Researcher: The target is a bacterial response regulatory domain-containing protein.

Target sequence: MATEETKQKILIIEDDFFIRELYEREFRNSGYAVFIASDGAEGLLKIEEEMPDIVLLDLMLPKLNGLDLLKTVKEKEELKKVPIVILTNVGQEPAIKRGFELGAAGYMVKSAYTPQQVVNEVKTYLK

Starting nanobody, numbered sequentially: EVQLVESGGGLVQAGGSLRLSCVASGIIVGIIAMAWYRQPPGNERDWVATIFRELKLYADSVKGRFTVSRDNAKNTLYLQMNSLEPEDTATYYCWDQLHGIWGQGTLVTVSS

Predicted complex (target, then binder):
Amino acid sequence: MATEETKQKILIIEDDFFIRELYEREFRNSGYAVFIASDGAEGLLKIEEEMPDIVLLDLMLPKLNGLDLLKTVKEKEELKKVPIVILTNVGQEPAIKRGFELGAAGYMVKSAYTPQQVVNEVKTYLK
Amino acid sequence: EVQLVESGGGLVQAGGSLRLSCVASGIIVGIIAMAWYRQPPGNERDWVATIFRELKLYADSVKGRFTVSRDNAKNTLYLQMNSLEPEDTATYYCWDQLHGIWGQGTLVTVSS
Repeated sequence: MATEETKQKILIIEDDFFIRELYEREFRNSGYAVFIASDGAEGLLKIEEEMPDIVLLDLMLPKLNGLDLLKTVKEKEELKKVPIVILTNVGQEPAIKRGFELGAAGYMVKSAYTPQQVVNEVKTYLK
Repeated sequence: EVQLVESGGGLVQAGGSLRLSCVASGIIVGIIAMAWYRQPPGNERDWVATIFRELKLYADSVKGRFTVSRDNAKNTLYLQMNSLEPEDTATYYCWDQLHGIWGQGTLVTVSS
């Protein structure tokens, strides 16, 4: 079994404690190293510190909202290669368009996916 | 490894059309977000269009004139460009948004 240092790293940026804990458990049970952040400022710091293999980003975050975090990450040469998939309850086309324009690797509306389905989508991205 | 090869660029008169292709290897274009960007001479790369699953999204400057599409059997991304204007002159790149991989680009020149 892979050690913690060899597991692929997932960062979940989500301010809701129960949603964050649920996804954290689902991803750990599937063999990933999981890092969490509860707001956009903490999220940006964790991206810089951990250089995760993929980020699951909620758009509705306190302090630094998710689209601003995404823009900041994709503007930095050292960070822009980190794939960011938006996972949010915001499902309206203008937000989706802005997310992809800013460089999001994917977009999932939480109400359309179970936690296991989110894990399965991430597996597809990371192989 | 992921490799993207663009083609189809060239010289065209204003009002004309071109179709760009991006042949991919090492990825499956049907399951990841793929984008077209363009870099006008002396400028930064600008987003043109993204295709993600059934979703097709366009920059306002090209909406209604450009269409992004894909052929999963050929693992190829396309950009159909109609009603071309001199302002569309640029090197066009396809981009794998998941892996951060760019193609080498294909030059489109639109003359008045």

Every structure and binding effect discussed here is computed, and none is measured.

What does the first change, I31E in the binder's CDR1, do?

Modeller: It is predicted to be beneficial, so this design becomes the parent. I31 rests against the target's helical T124, whereas E31 only grazes T124, Y125 and K127. A polar side chain may suit this spot, but such light contacts don't explain the gain.

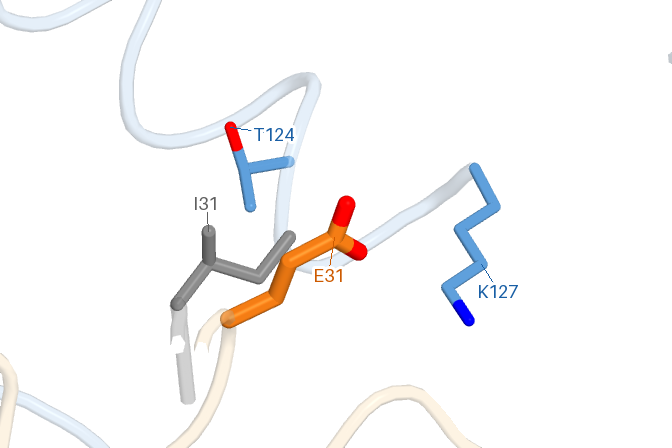
I31E beside target T124 and K127, with the old side chain gray, the new one orange and target residues blue. These views use one predicted model apiece and draw its polar contacts as dashes; the discussion ignores those that don't recur across predictions.

Researcher: What about L98S in CDR3?

Modeller: The modelled interaction gets much weaker. Leucine lies against the target's P83, A105 and Y125, while serine merely brushes them and K81. Binder L57 also loses target I96. Serine is probably too small and polar for this largely hydrophobic patch.

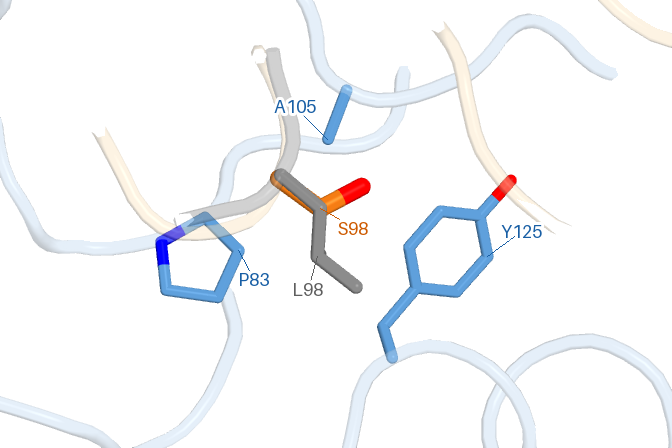
L98S with target P83, A105 and Y125.

Researcher: And L57W in CDR2?

Modeller: That is predicted to be strongly deleterious. L57 fits against I96, K97 and F100 on a target helix, but with tryptophan no reliable binding arrangement emerges. The large, rigid ring may simply lack room.

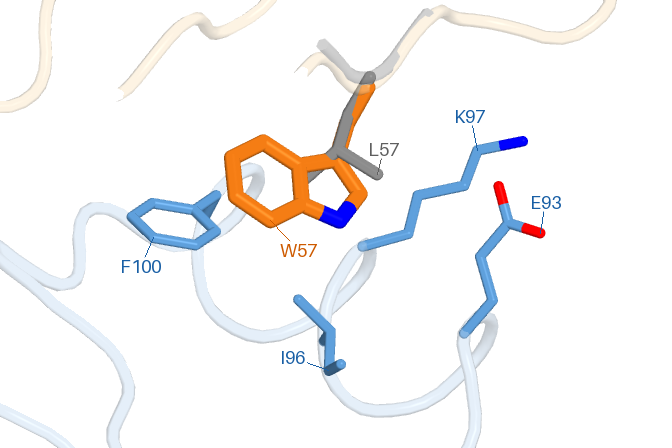
L57W laid onto the parent's pose, with target E93, I96, K97 and F100.

Researcher: How does R53W, also in CDR2, fare?

Modeller: Much weaker in the model. R53 forms a salt bridge with the target's E121, and the tryptophan design cannot be placed with confidence. Losing the positive charge and arginine's flexible reach is a plausible cause.

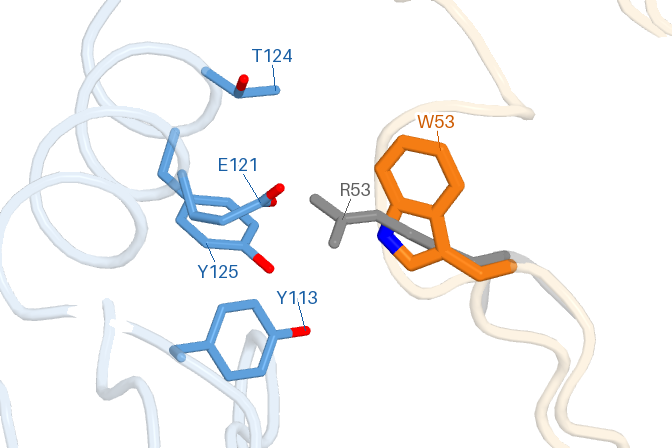
R53W with target Y113, E121, T124 and Y125.

Researcher: What if binder E31 is shortened, with E31D?

Modeller: The change is predicted to be neutral, so E31 stays. Where glutamate only skims the target, aspartate presses on T124 and forms a salt bridge with K127. An extra ion pair need not help, perhaps because pairing the charges costs them favorable interactions with water.

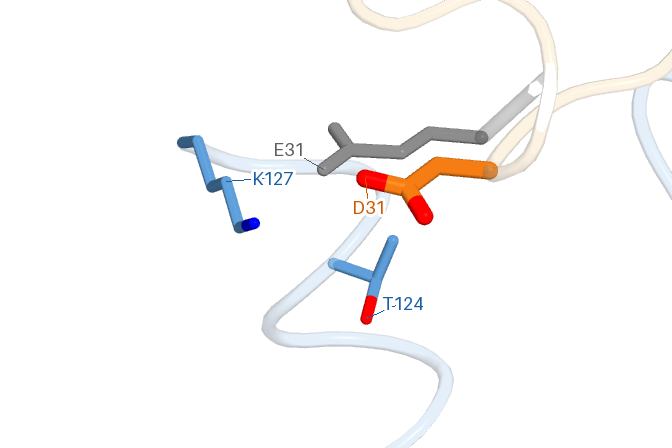
E31D with target T124 and K127.

Researcher: What happens with Q97L in CDR3?

Modeller: The modelled interaction weakens. Binder Q97 hydrogen-bonds to the backbone of target F100 and A104, which leucine's side chain cannot do. L97 instead leans on target G103, and binder W95 loses its own contact there. Leucine seems to bring bulk without a polar bond to compensate.

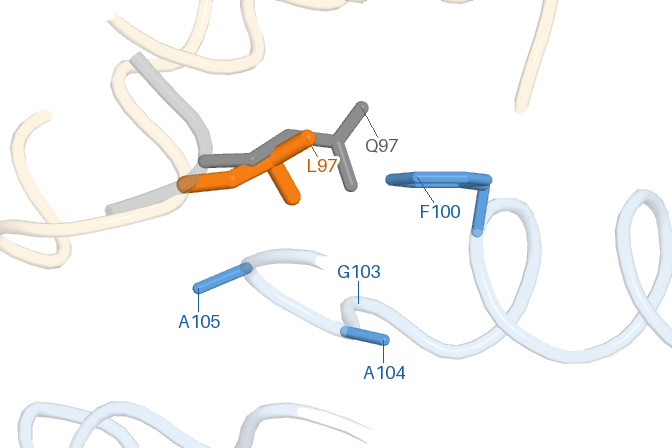
Q97L with target F100, G103, A104 and A105.

Researcher: And Q97G at the same position?

Modeller: This one is predicted to be beneficial and is carried forward. Glycine also gives up glutamine's hydrogen bonds, and only brushes target P83 and A105. However, binder A33 now settles against A105 and forms a backbone-to-backbone hydrogen bond with it. Removing the side chain may let the main chains approach each other, an advantage leucine would not offer.

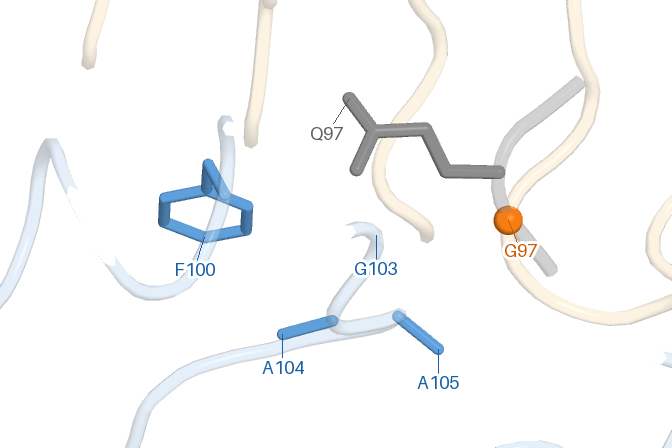
Q97G with target F100, G103, A104 and A105.

Researcher: What do E31R and L57I do together?

Modeller: They strengthen the modelled interaction, giving a new parent. R31 rests on target T124, where E31 only grazed Y125. I57 keeps leucine's contacts with target I96 and F100 and adds K97, which L57 no longer reached. Meanwhile, binder Y37 loses a hydrogen bond to target E101's backbone, and Y58 loses its backbone bond to K97. Closer packing may outweigh those losses, but neither change can be credited alone.

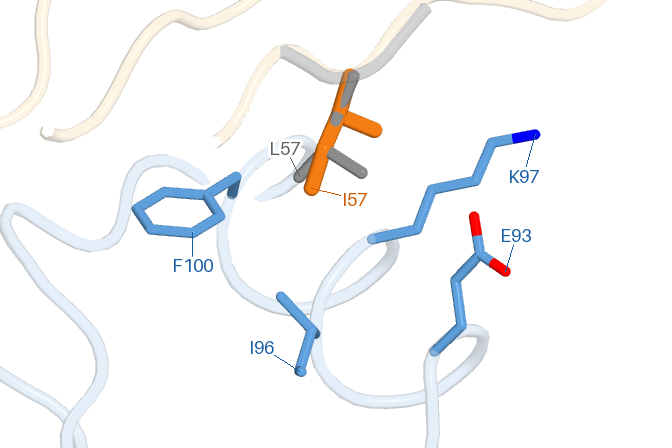
L57I with target E93, I96, K97 and F100.

Researcher: How about F52M in CDR2?

Modeller: It is predicted to be highly deleterious. F52 spans the target's F100, G106 and the strand residue Y107. Methionine keeps F100 and G106 but misses Y107, and binder R53 loses its hydrogen bond to target Y113. A flexible chain apparently cannot replace the broad, flat ring.

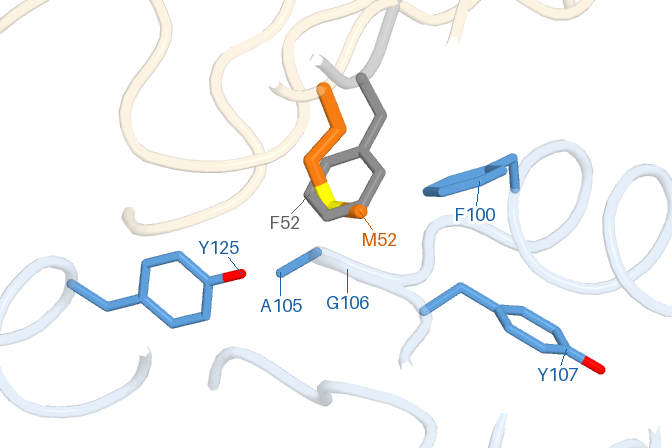
F52M with target F100, A105, G106, Y107 and Y125.

Researcher: What is the effect of H99N in CDR3?

Modeller: A weaker modelled interaction. Histidine makes only glancing contact with target K81, and asparagine with K81 and K127. These contacts don't account for the loss.

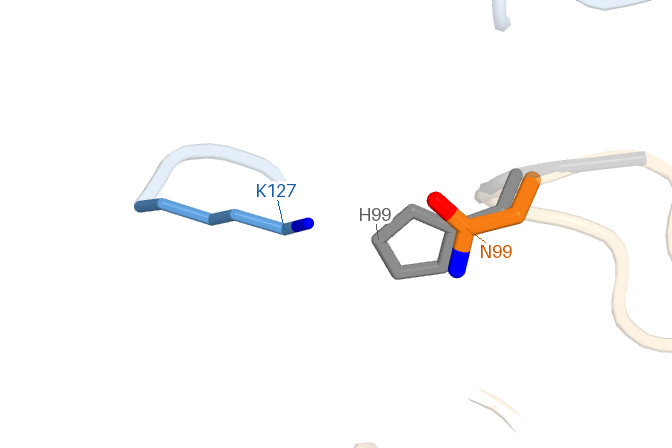
H99N with target K127.

Researcher: Suppose CDR3 takes both G97Q and G100N?

Modeller: The pair is predicted to be strongly deleterious. Binder Q97 bonds to target A104's backbone, and N100 lies against K81, which glycine barely reached. Binder Y37 regains its bond to E101, and L98 its contact with A105. Yet binder I32 leaves Y125, and A33's backbone bond to A105 disappears. That fits the idea that glycine at 97 permits a close approach, though N100 may share responsibility.

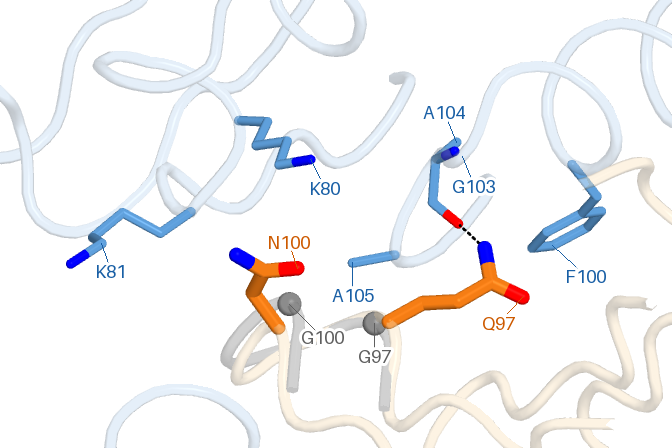
G97Q and G100N with target K80, K81, F100, G103, A104 and A105.

Researcher: What does F52A give?

Modeller: The modelled interaction becomes far weaker. Alanine retains only target F100, losing the ring's contacts with G106 and Y107. Its methyl group probably leaves much of that surface uncovered.

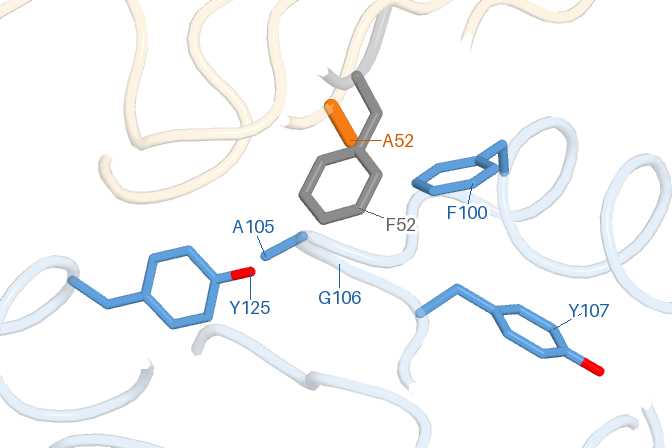
F52A with target F100, A105, G106, Y107 and Y125.

Researcher: And R31H combined with F52H?

Modeller: Together they are predicted to be very deleterious. H31 only skims target T124 and Y125, where arginine rested on T124. H52 keeps F100 and G106 and hydrogen-bonds to Y125, but misses Y107. Binder K63 gains a salt bridge with target E93. The new polar contacts seem not to repay the lost packing, though the two changes cannot be separated.

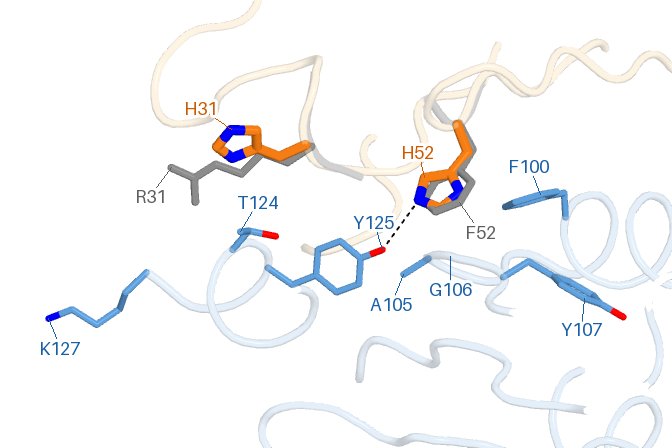
F52H and R31H with target F100, A105, G106, Y107, T124, Y125 and K127.

Researcher: What about G100Y in the binder's CDR3?

Modeller: The prediction is neutral, and the parent keeps glycine. Tyrosine lies against target K80 and K81, while glycine just brushes K81. Covering these flexible lysines appears to add little, but the position evidently has room.

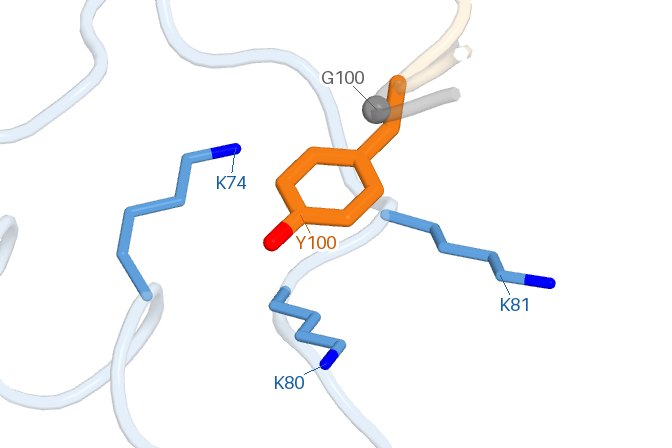
G100Y with target K74, K80 and K81.

Researcher: How do I32V in CDR1 and L55S in CDR2 fare as a pair?

Modeller: The modelled interaction weakens sharply. I32 touches target A105 and Y125, but the shorter valine keeps only Y125. L55 rests on target F100, whereas serine finds no lasting partner. Both remove hydrophobic contact, so either or both could be responsible.

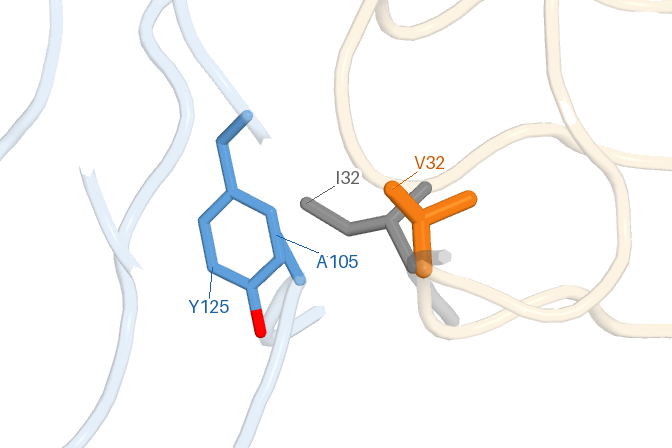
I32V with target A105 and Y125.

Researcher: What follows from W95Q in CDR3?

Modeller: A strongly deleterious effect is predicted. Tryptophan lies over the target's loop residue G103, while glutamine holds no consistent contact. Binder R31 also leaves T124 and sits near the like-charged K127. Glycine leaves its backbone accessible, which probably suits a broad ring.

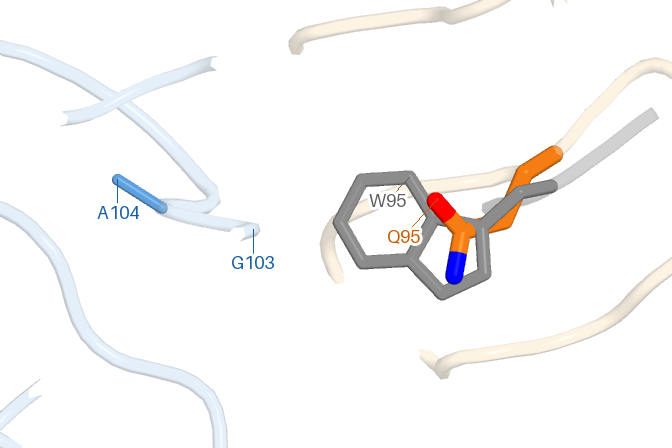
W95Q with target G103 and A104.

Researcher: And F52S with G97I?

Modeller: Modelled binding is much weaker, with no dependable arrangement of the complex. Serine removes the ring that covers target F100, G106 and Y107, and isoleucine adds bulk where glycine sits lightly by P83 and A105. Both are plausible causes.

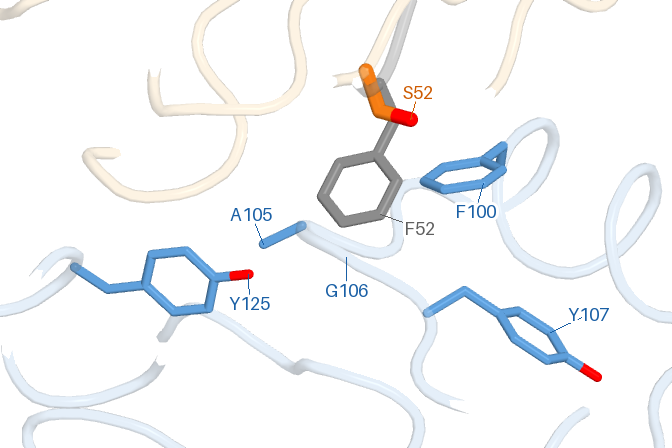
F52S laid onto the parent's pose, with target F100, A105, G106, Y107 and Y125.

Researcher: What does F52L do on its own?

Modeller: It is predicted to be strongly deleterious. Leucine holds target F100 and G106 but not Y107. Binder R31 also loses T124, and R53 its bond to Y113. As with methionine, being hydrophobic is not enough, which suggests that phenylalanine's size and shape matter.

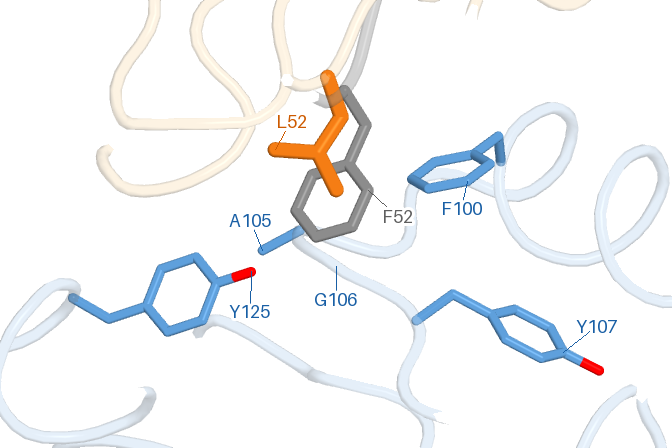
F52L with target F100, A105, G106, Y107 and Y125.

Researcher: What about T50L with R53H, both in CDR2?

Modeller: The modelled interaction gets far weaker. L50 contacts target F100, as threonine does. H53 touches and hydrogen-bonds to E121, but arginine's salt bridge and its bonds to Y113 and Y125 are gone. The binder shifts: I57 and K63 pick up target E93, while I32 loses Y125 and A33 loses both its packing and its backbone bond with A105. Either added bulk at 50 or shorter reach at 53 could drive this.

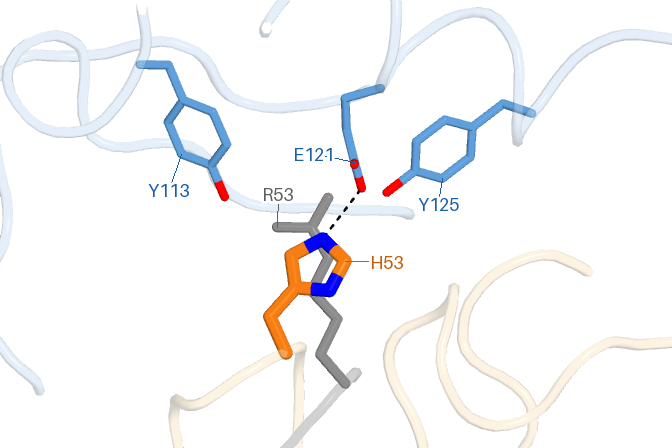
R53H with target Y113, E121 and Y125.

Researcher: Which design is best overall?

Modeller: The parent carrying I31R, L57I and Q97G relative to the start. Its modelled interaction is far stronger than the starting design's, and its interface is predicted with confidence.

Final sequence: EVQLVESGGGLVQAGGSLRLSCVASGIIVGRIAMAWYRQPPGNERDWVATIFRELKIYADSVKGRFTVSRDNAKNTLYLQMNSLEPEDTATYYCWDGLHGIWGQGTLVTVSS

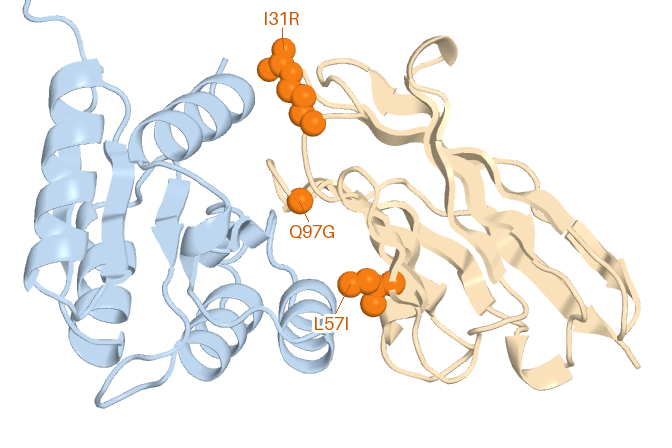
The final complex, with the target pale blue, the binder pale orange and side chains that differ from the start as orange spheres.

Researcher: What does this target want from a binder?

Modeller: The predictions favor close packing around target F100, which binder A33, T50, F52, L55 and I57 all touch. They favor phenylalanine at binder 52, reaching Y107, and a medium aliphatic side chain at 57. Tryptophan at 95 covers target G103, leucine at 98 meets P83 and Y125, and I32 meets A105 and Y125. Glycine at binder 97 appears to let A33 pair with the backbone of target A105.

Among polar contacts, they favor arginine at 53, linking target E121, Y113 and Y125. Framework W47 against target K97 and E101, and D60's salt bridge with K97, are present at both start and finish, though neither residue is varied. Binder 31 accepts either charge, 100 tolerates tyrosine, and histidine is preferred to asparagine at 99.

The predictions argue against replacing F52, shrinking W95 or L98 to polar residues, putting tryptophan at 53 or 57, and adding bulk at 97. They also caution that a new salt bridge or hydrogen bond does not by itself make a better design.